User: What does the surface that this nanobody covers look like? The target is a DUF5615 family PIN-like protein from Bacteroidota, possibly one domain of it.
Target sequence: MKILFDQNISFRLVNRVKDIFPLAHQVREVGIENFSDREIWLYAQKENYIIVTFDSDFYDFSVIWGQPPKIILIKSFNQTSDNIEGLLRKHLKTIHAFSEDEELACLEIIDRASKK
Starting nanobody sequence: QVQLVESGGGLVQAGGSLRLSCAASGITNRLAFMAWYRQDPGKQRALVARILQVGMTKYDDSVKGRFTISRDNAKNTVHLQMNSLKPEDTAVYYCNAREFGSEEDYWGQGTQVTVSS

Predicted complex (target, then binder):
């Protein structure tokens, strides 16, 4: 599966997860860092990416227009590269199942900071 | 190293047209995009138009509908057709490119466009 990380997700994180997502890119690597969220959406649709983002605007797009593209929305108070990498690895099986699902447009990964 | 060579700038009357061209050489991977920026005196360079390898385009709002960016992937060239030119379009225009999977930008030397009223 092809993963497109928005620019708020560090380039260092993208490189660190190449073992689980070898086709992953960040929006700067494909030259769309200055594009609107709608334009990034259309690029991901055309190039068969799943978007990984913190930005709820992409969730809103998935509600309005469906898939493709699929959206993975990460909800976390701790957006450090280490924490986000851990969330992606923890939910890797769920992400793979989601990528193959024919109906679901959005997967929410919620980091429960209340785990105290 | 990627090298960018620009041509087509010059002096034109308001309402006129110009076509800018840029050829890229030294490419080791395909280009993720080719683009045109412009710089007004005393200001930062600003995006005019960008075209991705896949043909998707981005335009600054001030040129939308008047300028058209196009790309010939076989020749690694980009063109900017500038129609209905205004004095406000007077600037140095720069060709810009980035290779796929890279963060490194390459820039041309710039070409002057002057639109007289």

Model: It is a mixed surface. Target helices supply Phe11, Arg28, Glu29, Val30, Glu39, Tyr43, Lys46 and Glu47, and loops supply His25, the stretch from Gly31 to Ser36, and Tyr49. Greasy patches therefore sit beside charges of both signs. On the binder, numbered sequentially along the chain, CDR2 lies over Gly31 to Phe35 and Tyr43, while CDR3 reaches Phe11, His25, Arg28 and Val30. Everything here, structures and outcomes alike, is what a structure prediction model expects, not a measurement, and real binding may differ.

User: Take Leu52→Tyr/Val54→Ile in CDR2. What is at stake?

Model: Leu52 packs against the target's Gly31, Ile32, Phe35 and Tyr43. Val54 packs on Tyr43 and Glu47, and its backbone hydrogen-bonds to Lys46. The design scores far below the start, which stays the working design. The model no longer places the interface with confidence, so the new contacts can't be read. Tyrosine's extra size and polar hydroxyl may suit this greasy spot poorly, but the edits came together.

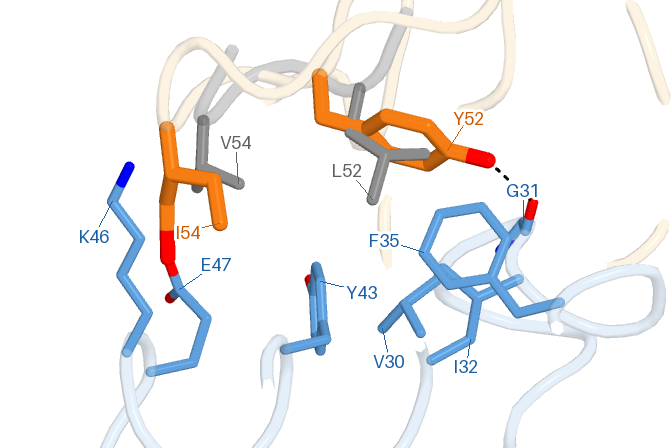
Leu52→Tyr/Val54→Ile, with the old side chains in gray, the new ones in orange and target residues including Ile32, Phe35, Tyr43 and Glu47 in blue. Throughout, dashed lines are the polar contacts of just the one model drawn; some don't hold up in repeat predictions, and the text doesn't count them.

User: And Leu52→Phe/Ser102→Thr, which has no added hydroxyl at 52?

Model: Leu52 has the same four partners, and Ser102, in CDR3, only grazes Arg28 and Glu29. This design is also predicted to bind far worse, so neither edit is kept. Again the model gives no dependable placement to read. Bulk at 52 is a plausible culprit, since phenylalanine is greasy but larger than leucine, though Ser102→Thr is not ruled out.

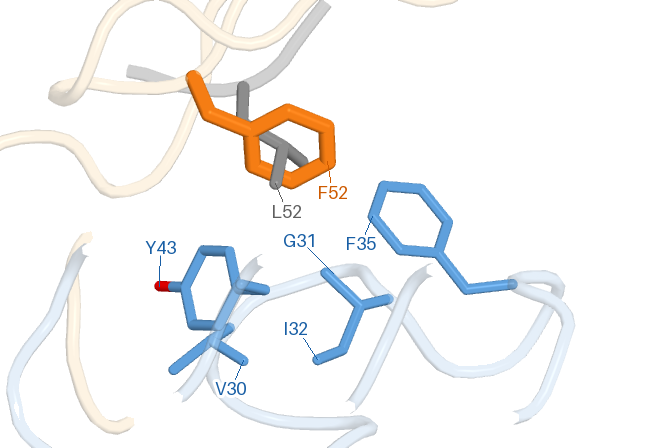
Leu52→Phe beside the target's Gly31, Ile32, Phe35 and Tyr43.

User: What about Arg50→Lys/Gln53→Pro, also in CDR2?

Model: Arg50's side chain hydrogen-bonds to the backbone of Gly31 and forms a salt bridge with Glu33; Gln53 has no steady target contact. The design scores above the start, and both edits carry forward. Lys50 keeps the Gly31 bond and adds one to Asn34, though the Glu33 salt bridge is no longer seen. Pro53 still touches nothing steadily. Elsewhere Met56 gains Lys46, Leu52 loses Ile32, and Lys58 loses its packing on Glu39. These contacts don't show which edit helps.

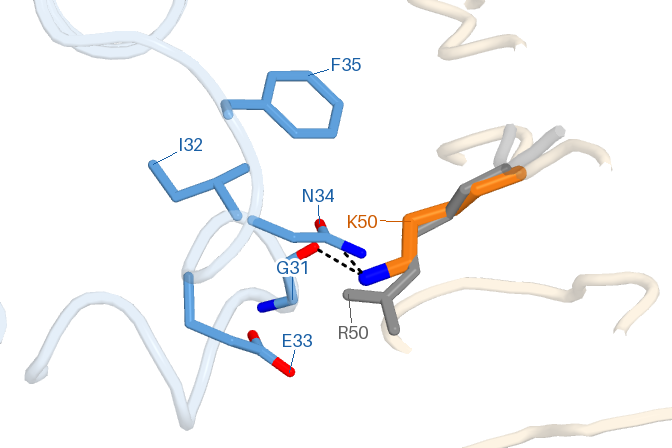
Arg50→Lys near the target's Gly31, Glu33 and Asn34.

User: Then try Lys50→Arg, leaving Pro53 in place.

Model: That puts at risk Lys50's hydrogen bonds to the Gly31 backbone and to Asn34. The result is a tie with the working design, which keeps Lys50. Arg50 holds the Gly31 bond and regains the Glu33 salt bridge, while Met56 loses Lys46. Either positive side chain seems to serve here. Since Pro53 with the original arginine does about as well, most of the previous gain probably comes from Pro53, perhaps because proline stiffens the loop.

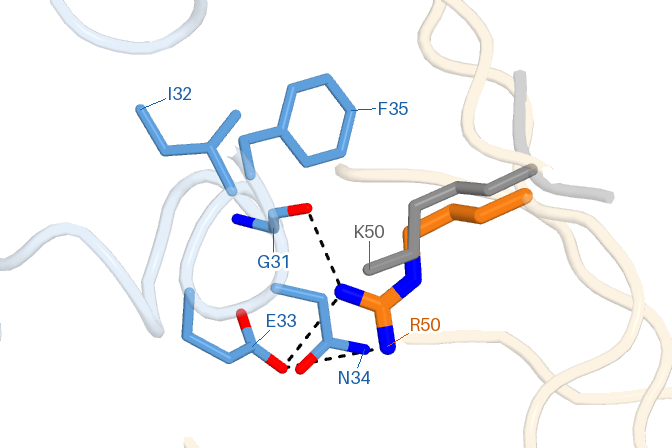
Lys50→Arg near the target's Gly31, Glu33 and Asn34.

User: How does Asp105→Trp in CDR3 fare?

Model: Asp105 sits at the edge of the interface, just brushing the target's Arg28. The edit scores far below the working design and is dropped. No confident placement remains, so Trp105's surroundings are unknown. One likely factor is the loss of a negative charge near Arg28, in exchange for a large, mostly greasy side chain.

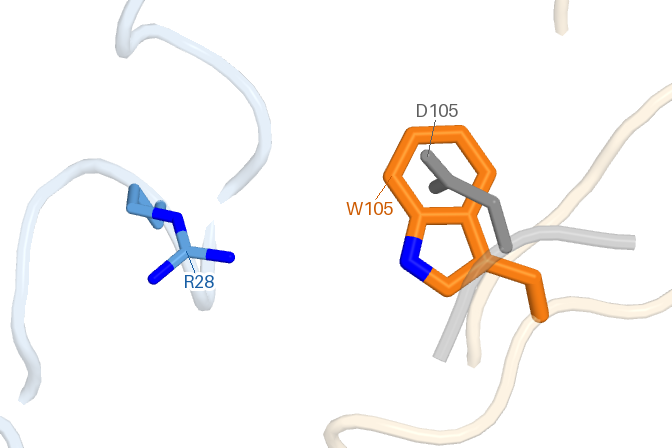
Asp105→Trp beside the target's Arg28.

User: Phe100→Lys/Ser102→Arg would add two positive charges to CDR3. What does that do?

Model: Phe100 packs on His25 and Val30, while Ser102 only skims Arg28 and Glu29. The design is predicted to bind worse, and the working design stands. Lys100 makes only slight contact with His25, Glu29 and Val30, and Arg102 finds no steady partner. Leu52 gains Ile32 and Arg98 packs on Arg28, but the backbone bond between Gly101 and Glu29 disappears. A charged lysine probably replaces the aromatic packing poorly, though the pair doesn't isolate it.

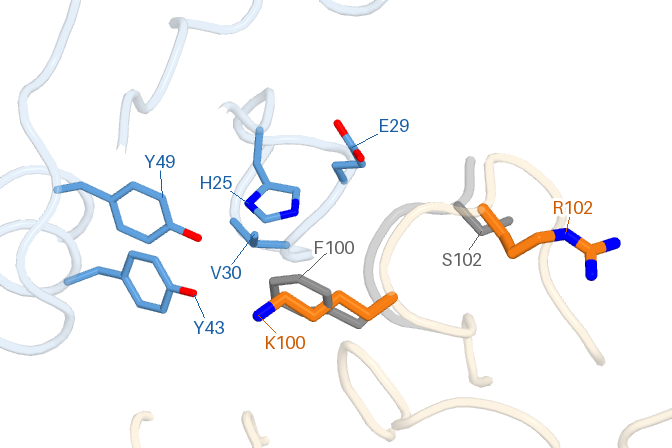
Phe100→Lys/Ser102→Arg, with the target's His25, Glu29, Val30, Tyr43 and Tyr49.

User: Back at 52, what about Leu52→Ile?

Model: In the working design Leu52 packs on Phe35 and Tyr43. The swap makes next to no difference, so leucine stays for now. Ile52 holds both contacts and adds Ile32, while Met56 loses Lys46. The two side chains are equally greasy and close in size, which fits the even result.

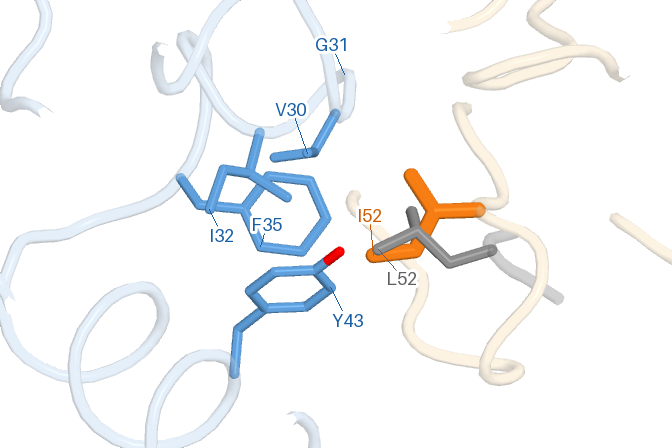
Leu52→Ile among the target's Ile32, Phe35 and Tyr43.

User: Consider Met56→Leu/Arg98→Val, one edit in CDR2 and one in CDR3.

Model: Met56 packs on Phe35, Tyr43 and Lys46. Arg98 hydrogen-bonds through its side chain to the backbone of Arg28 and pairs with Glu33, despite Arg28's like charge nearby. The design scores far below the working one, and both edits are discarded. The interface is no longer confidently placed. Valine cannot form Arg98's salt bridge, which may matter most, but Met56→Leu is not tested apart.

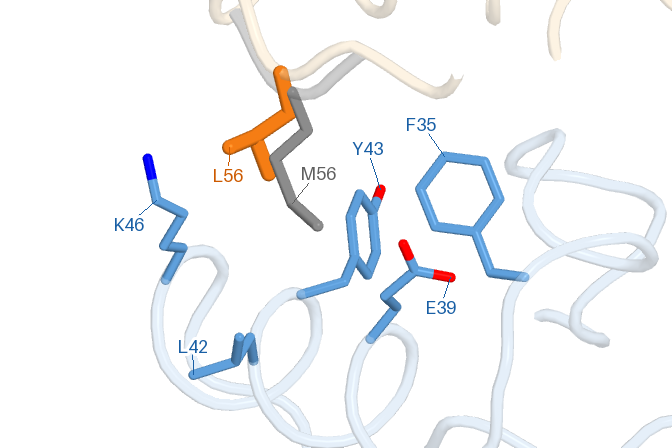
Met56→Leu laid onto the earlier design's pose, near the target's Phe35, Glu39, Tyr43 and Lys46.

User: Does Val54→Ile do anything by itself?

Model: Val54 packs on Tyr43 and Glu47. With isoleucine the design is predicted to bind better, and Ile54 joins the working design. It touches the same two residues, while Met56 gives up Lys46. The slightly larger greasy side chain may fill the space against Tyr43 more fully. This also makes Leu52→Tyr the likelier problem in the first pair, although the surroundings have changed since.

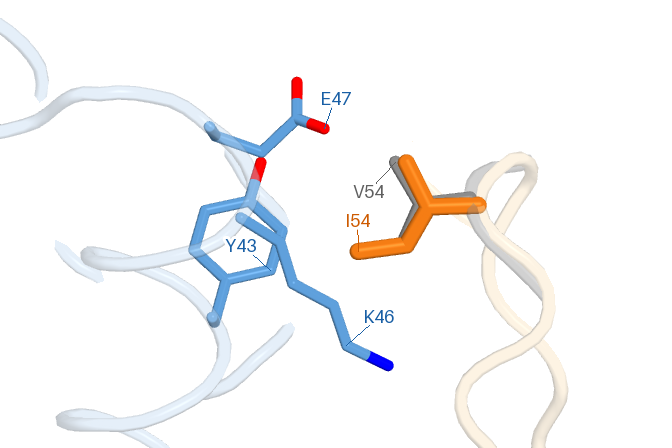
Val54→Ile near the target's Tyr43, Lys46 and Glu47.

User: Now Phe33→Thr/Leu52→Ile, joining CDR1 and CDR2.

Model: Phe33 packs on Gly31, and Leu52 on Phe35 and Tyr43. Together the edits score above the working design, so both are carried forward. Thr33 still packs on Gly31, and Ile52 now reaches Gly31, Ile32, Phe35 and Tyr43. Ala32 loses Val30 and Met56 loses Glu39. The smaller Thr33 may leave more room around Gly31, but the gain can't be assigned to either edit.

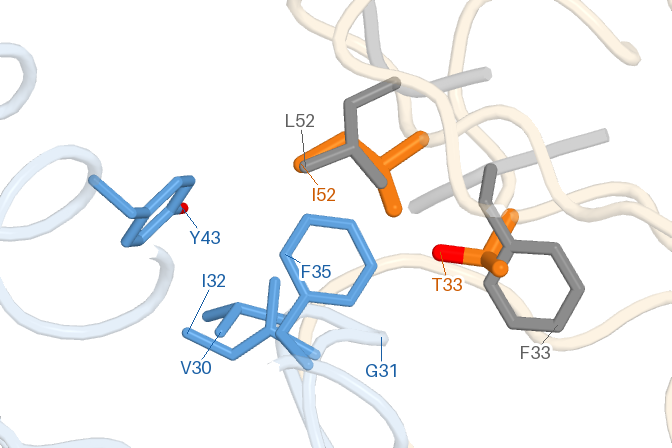
Phe33→Thr/Leu52→Ile around the target's Val30, Gly31, Ile32, Phe35 and Tyr43.

User: What if the aromatic in CDR3 shifts by one, with Phe100→Glu/Gly101→Phe?

Model: Phe100 packs on His25 and Val30, and Gly101 shares a backbone hydrogen bond with Glu29. The design comes out level with the working one, which is left unchanged. Glu100 merely brushes Glu29 and Tyr43, but Phe101 packs on His25 and Val30 and retains the backbone bond. An aromatic ring from the neighboring position seems able to cover the same patch.

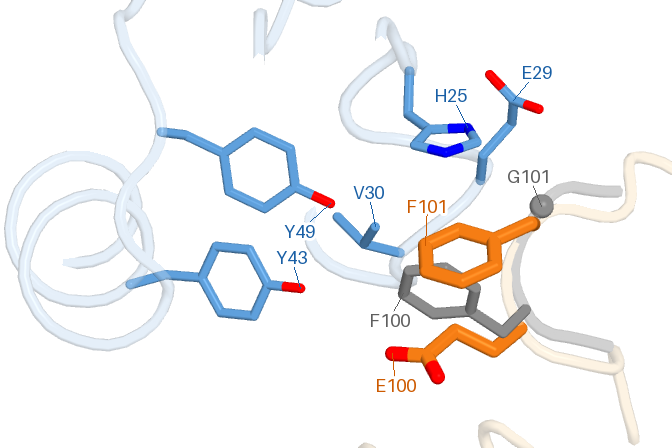
Phe100→Glu/Gly101→Phe, with the target's His25, Glu29, Val30, Tyr43 and Tyr49.

User: And Asn29→Phe/Asp105→Glu?

Model: Asn29, in CDR1, has no steady target contact; Asp105 now forms a salt bridge with Arg28. The pair is predicted to bind worse and is set aside. Phe29 still has no steady contact, and Glu105 keeps the salt bridge. Met56 gains Glu39, but Leu47 loses Asn34 and the backbone of Glu103 loses its hydrogen bond to Arg28. The contacts don't settle which edit is responsible.

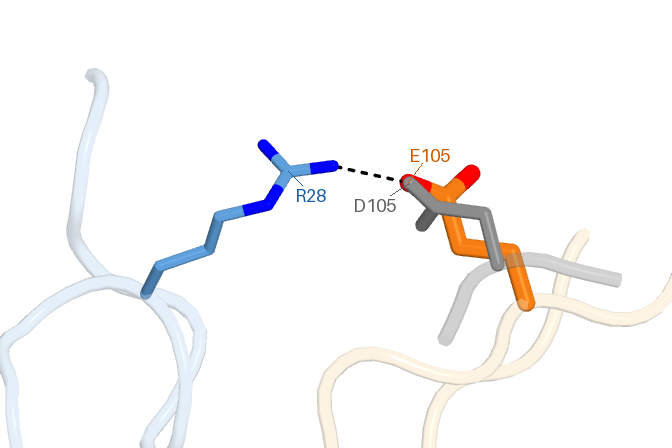
Asp105→Glu beside the target's Arg28.

User: Try Phe100→Glu/Asp105→Glu, with Gly101 left alone.

Model: At stake are Phe100's packing on His25 and Val30 and Asp105's salt bridge with Arg28. This design falls far below the working one, which is retained. Glu100 only grazes His25, Glu29, Val30 and Tyr49, and Glu105 has no steady contact. Met56 gains Glu39, but Leu47 loses Asn34, Arg98 stops packing on Arg28, and Glu103's backbone bond to Arg28 goes. Here no other aromatic covers the patch left by Phe100, a likely part of the drop.

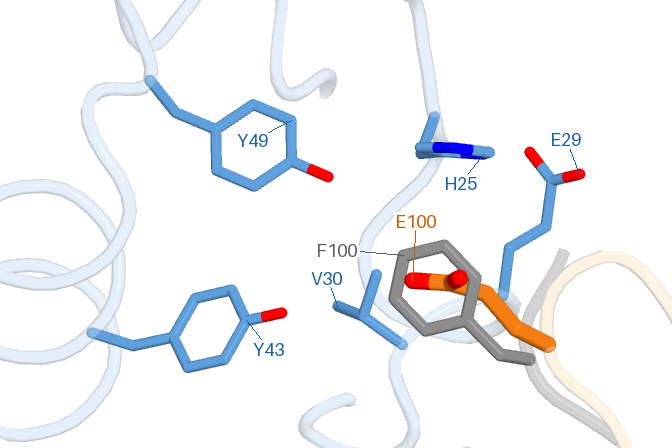
Phe100→Glu near the target's His25, Glu29, Val30, Tyr43 and Tyr49.

User: What about Thr33→Gly/Asp105→Leu?

Model: Thr33 packs on Gly31, and Asp105 pairs with Arg28. The design scores below the working one, so neither edit stays. Both new residues lack steady contacts. Ala32 gains Val30, Lys50 packs on Gly31 and Met56 gains Glu39, while Ile52 loses Gly31 and Glu103 loses its backbone bond to Arg28. Uncharged leucine cannot pair with Arg28, a probable contributor alongside the missing threonine side chain.

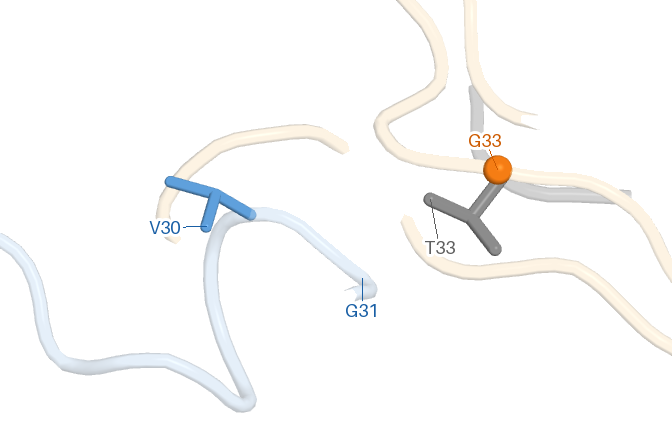
Thr33→Gly near the target's Val30 and Gly31.

User: Lys58→Tyr/Glu103→Trp trades two charges for two aromatics. What follows?

Model: Lys58 packs on Phe35 and forms a salt bridge with Glu39. Glu103 packs on Phe11, and its backbone hydrogen-bonds to Arg28. The outcome is a draw, so the working design keeps the charged pair. Tyr58 packs on Asn34 and Phe35 without the salt bridge. Trp103 spreads over Phe11, Gln26, Arg28 and Glu29, keeps the backbone bond and adds a hydrogen bond to Glu29; Met56 also gains Glu39. Broader aromatic packing may offset the lost charge pairing.

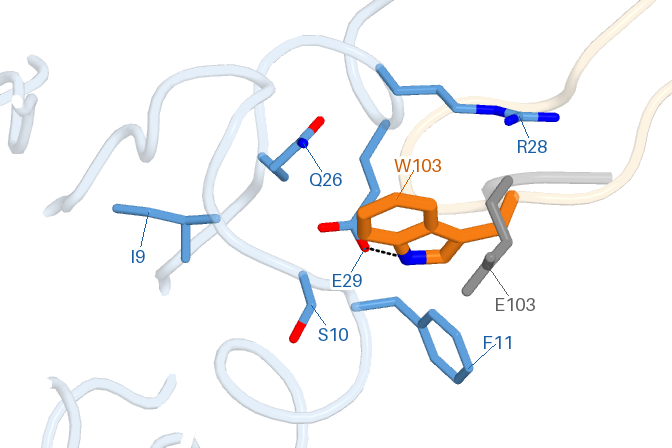
Glu103→Trp among the target's Phe11, Gln26, Arg28 and Glu29.

User: How about Ser102→Asn/Asp105→Gly?

Model: Ser102 barely meets Arg28 and Glu29, whereas Asp105 holds its salt bridge with Arg28. The design is predicted to bind far worse, and the working design remains. Neither new residue has a steady contact. Glu103 picks up a salt bridge with Arg28 and Met56 gains Glu39, but Leu47 loses Asn34, Ile52 loses Gly31 and Arg98 loses its packing on Arg28. Glycine removes the charge at 105, which may hurt even with Glu103 pairing instead; Asn102's share is unclear.

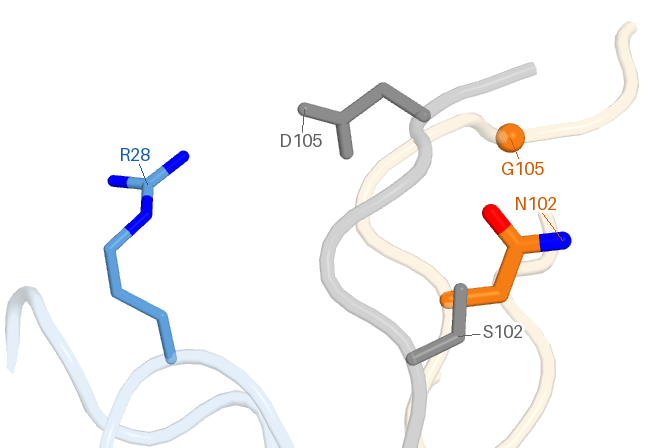
Ser102→Asn/Asp105→Gly near the target's Arg28.

User: Lys50→Ala/Ser102→Asn next. How much rests on that lysine?

Model: Lys50 now hydrogen-bonds to the Gly31 backbone and to Asn34, and has a salt bridge with Glu33. Ser102 has only its faint touch on Arg28 and Glu29. The design scores far below the working one and is rejected, with no reliable placement of the new residues. Alanine can make none of Lys50's side-chain polar contacts, a likely reason, though Asn102 is a second suspect.

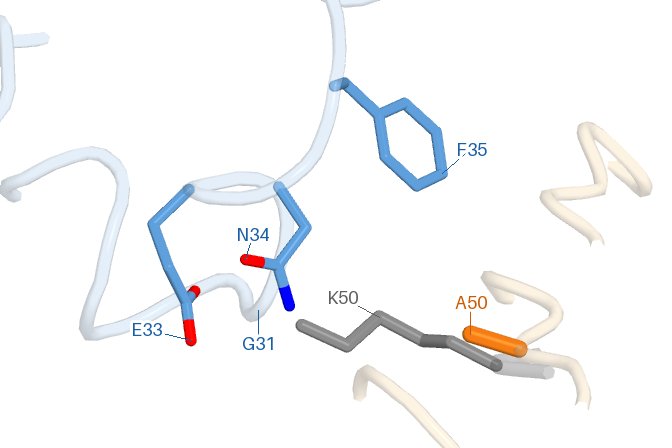
Lys50→Ala near the target's Gly31, Glu33, Asn34 and Phe35.

User: And Thr33→Phe/Ile54→Phe, with larger side chains in CDR1 and CDR2?

Model: Thr33 packs on Gly31; Ile54 packs on Tyr43, Lys46 and Glu47. The pair is predicted to bind far worse, so threonine and isoleucine stay. Phe33 still packs on Gly31, but Phe54 keeps only Lys46 and Glu47. Ala32 gains Val30 and Met56 gains Glu39; Ile52 loses Gly31, Arg98 loses its packing on Arg28, and Glu103 its backbone bond there. Phenylalanine may be too large at 54 to hold the Tyr43 contact, but the edits aren't separated.

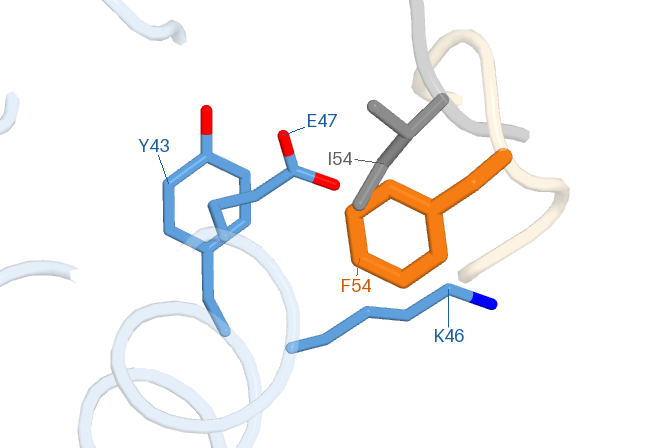
Ile54→Phe near the target's Tyr43, Lys46 and Glu47.

User: What does Ile52→Leu/Phe100→Leu change?

Model: Ile52 packs on Gly31, Ile32, Phe35 and Tyr43, and Phe100 on His25 and Val30. The design scores below the working one, which is unchanged. Leu52 meets all four of the same residues, but Leu100 reaches only Val30. Losing the aromatic ring over His25 is the more visible change, though leucine at 52 may contribute.

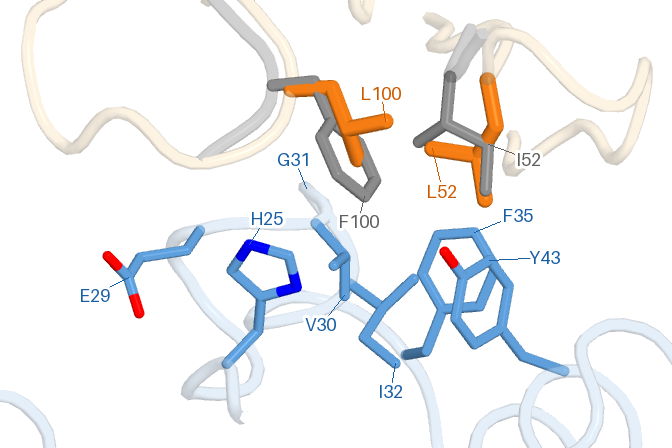
Ile52→Leu/Phe100→Leu around the target's His25, Val30, Ile32, Phe35 and Tyr43.

User: So which design comes out on top, and what does this target want from a binder?

Model: The best is the working design carrying Phe33→Thr, Arg50→Lys, Leu52→Ile, Gln53→Pro and Val54→Ile. It is predicted to bind far better than the start, with moderate confidence in its interface.
Final nanobody sequence: QVQLVESGGGLVQAGGSLRLSCAASGITNRLATMAWYRQDPGKQRALVAKIIPIGMTKYDDSVKGRFTISRDNAKNTVHLQMNSLKPEDTAVYYCNAREFGSEEDYWGQGTQVTVSS

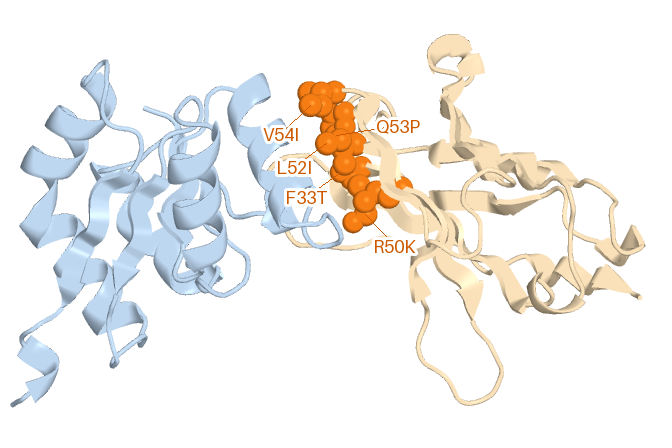
The whole final complex, with the target in pale blue, the binder in pale orange and the side chains that differ from the start as orange spheres.

In CDR2, the predictions favor a positive side chain at 50 for Gly31 and Glu33, with lysine and arginine about equal. At 52 they favor a mid-sized greasy residue against Ile32, Phe35 and Tyr43; both designs with an aromatic there fall far short. Isoleucine at 54 is the clearest single gain, and Pro53 appears to help without touching the target. Thr33 fits the best design, but its own share is unproven.

In CDR3, they favor an aromatic over His25 and Val30, from position 100 or, with Glu100, from 101. An acid at 105 suits Arg28: every design that removes it does worse, and aspartate looks the safer choice because both glutamate designs also fall, each with a second edit. Keeping Arg98 for Glu33 is prudent, though its loss was tried only alongside Met56→Leu. Positions 58 and 103 look more flexible, since tyrosine and tryptophan there together hold level. The things to avoid are bulk at 52, probably bulk at 54, and losing the charges that face Glu33 and Arg28.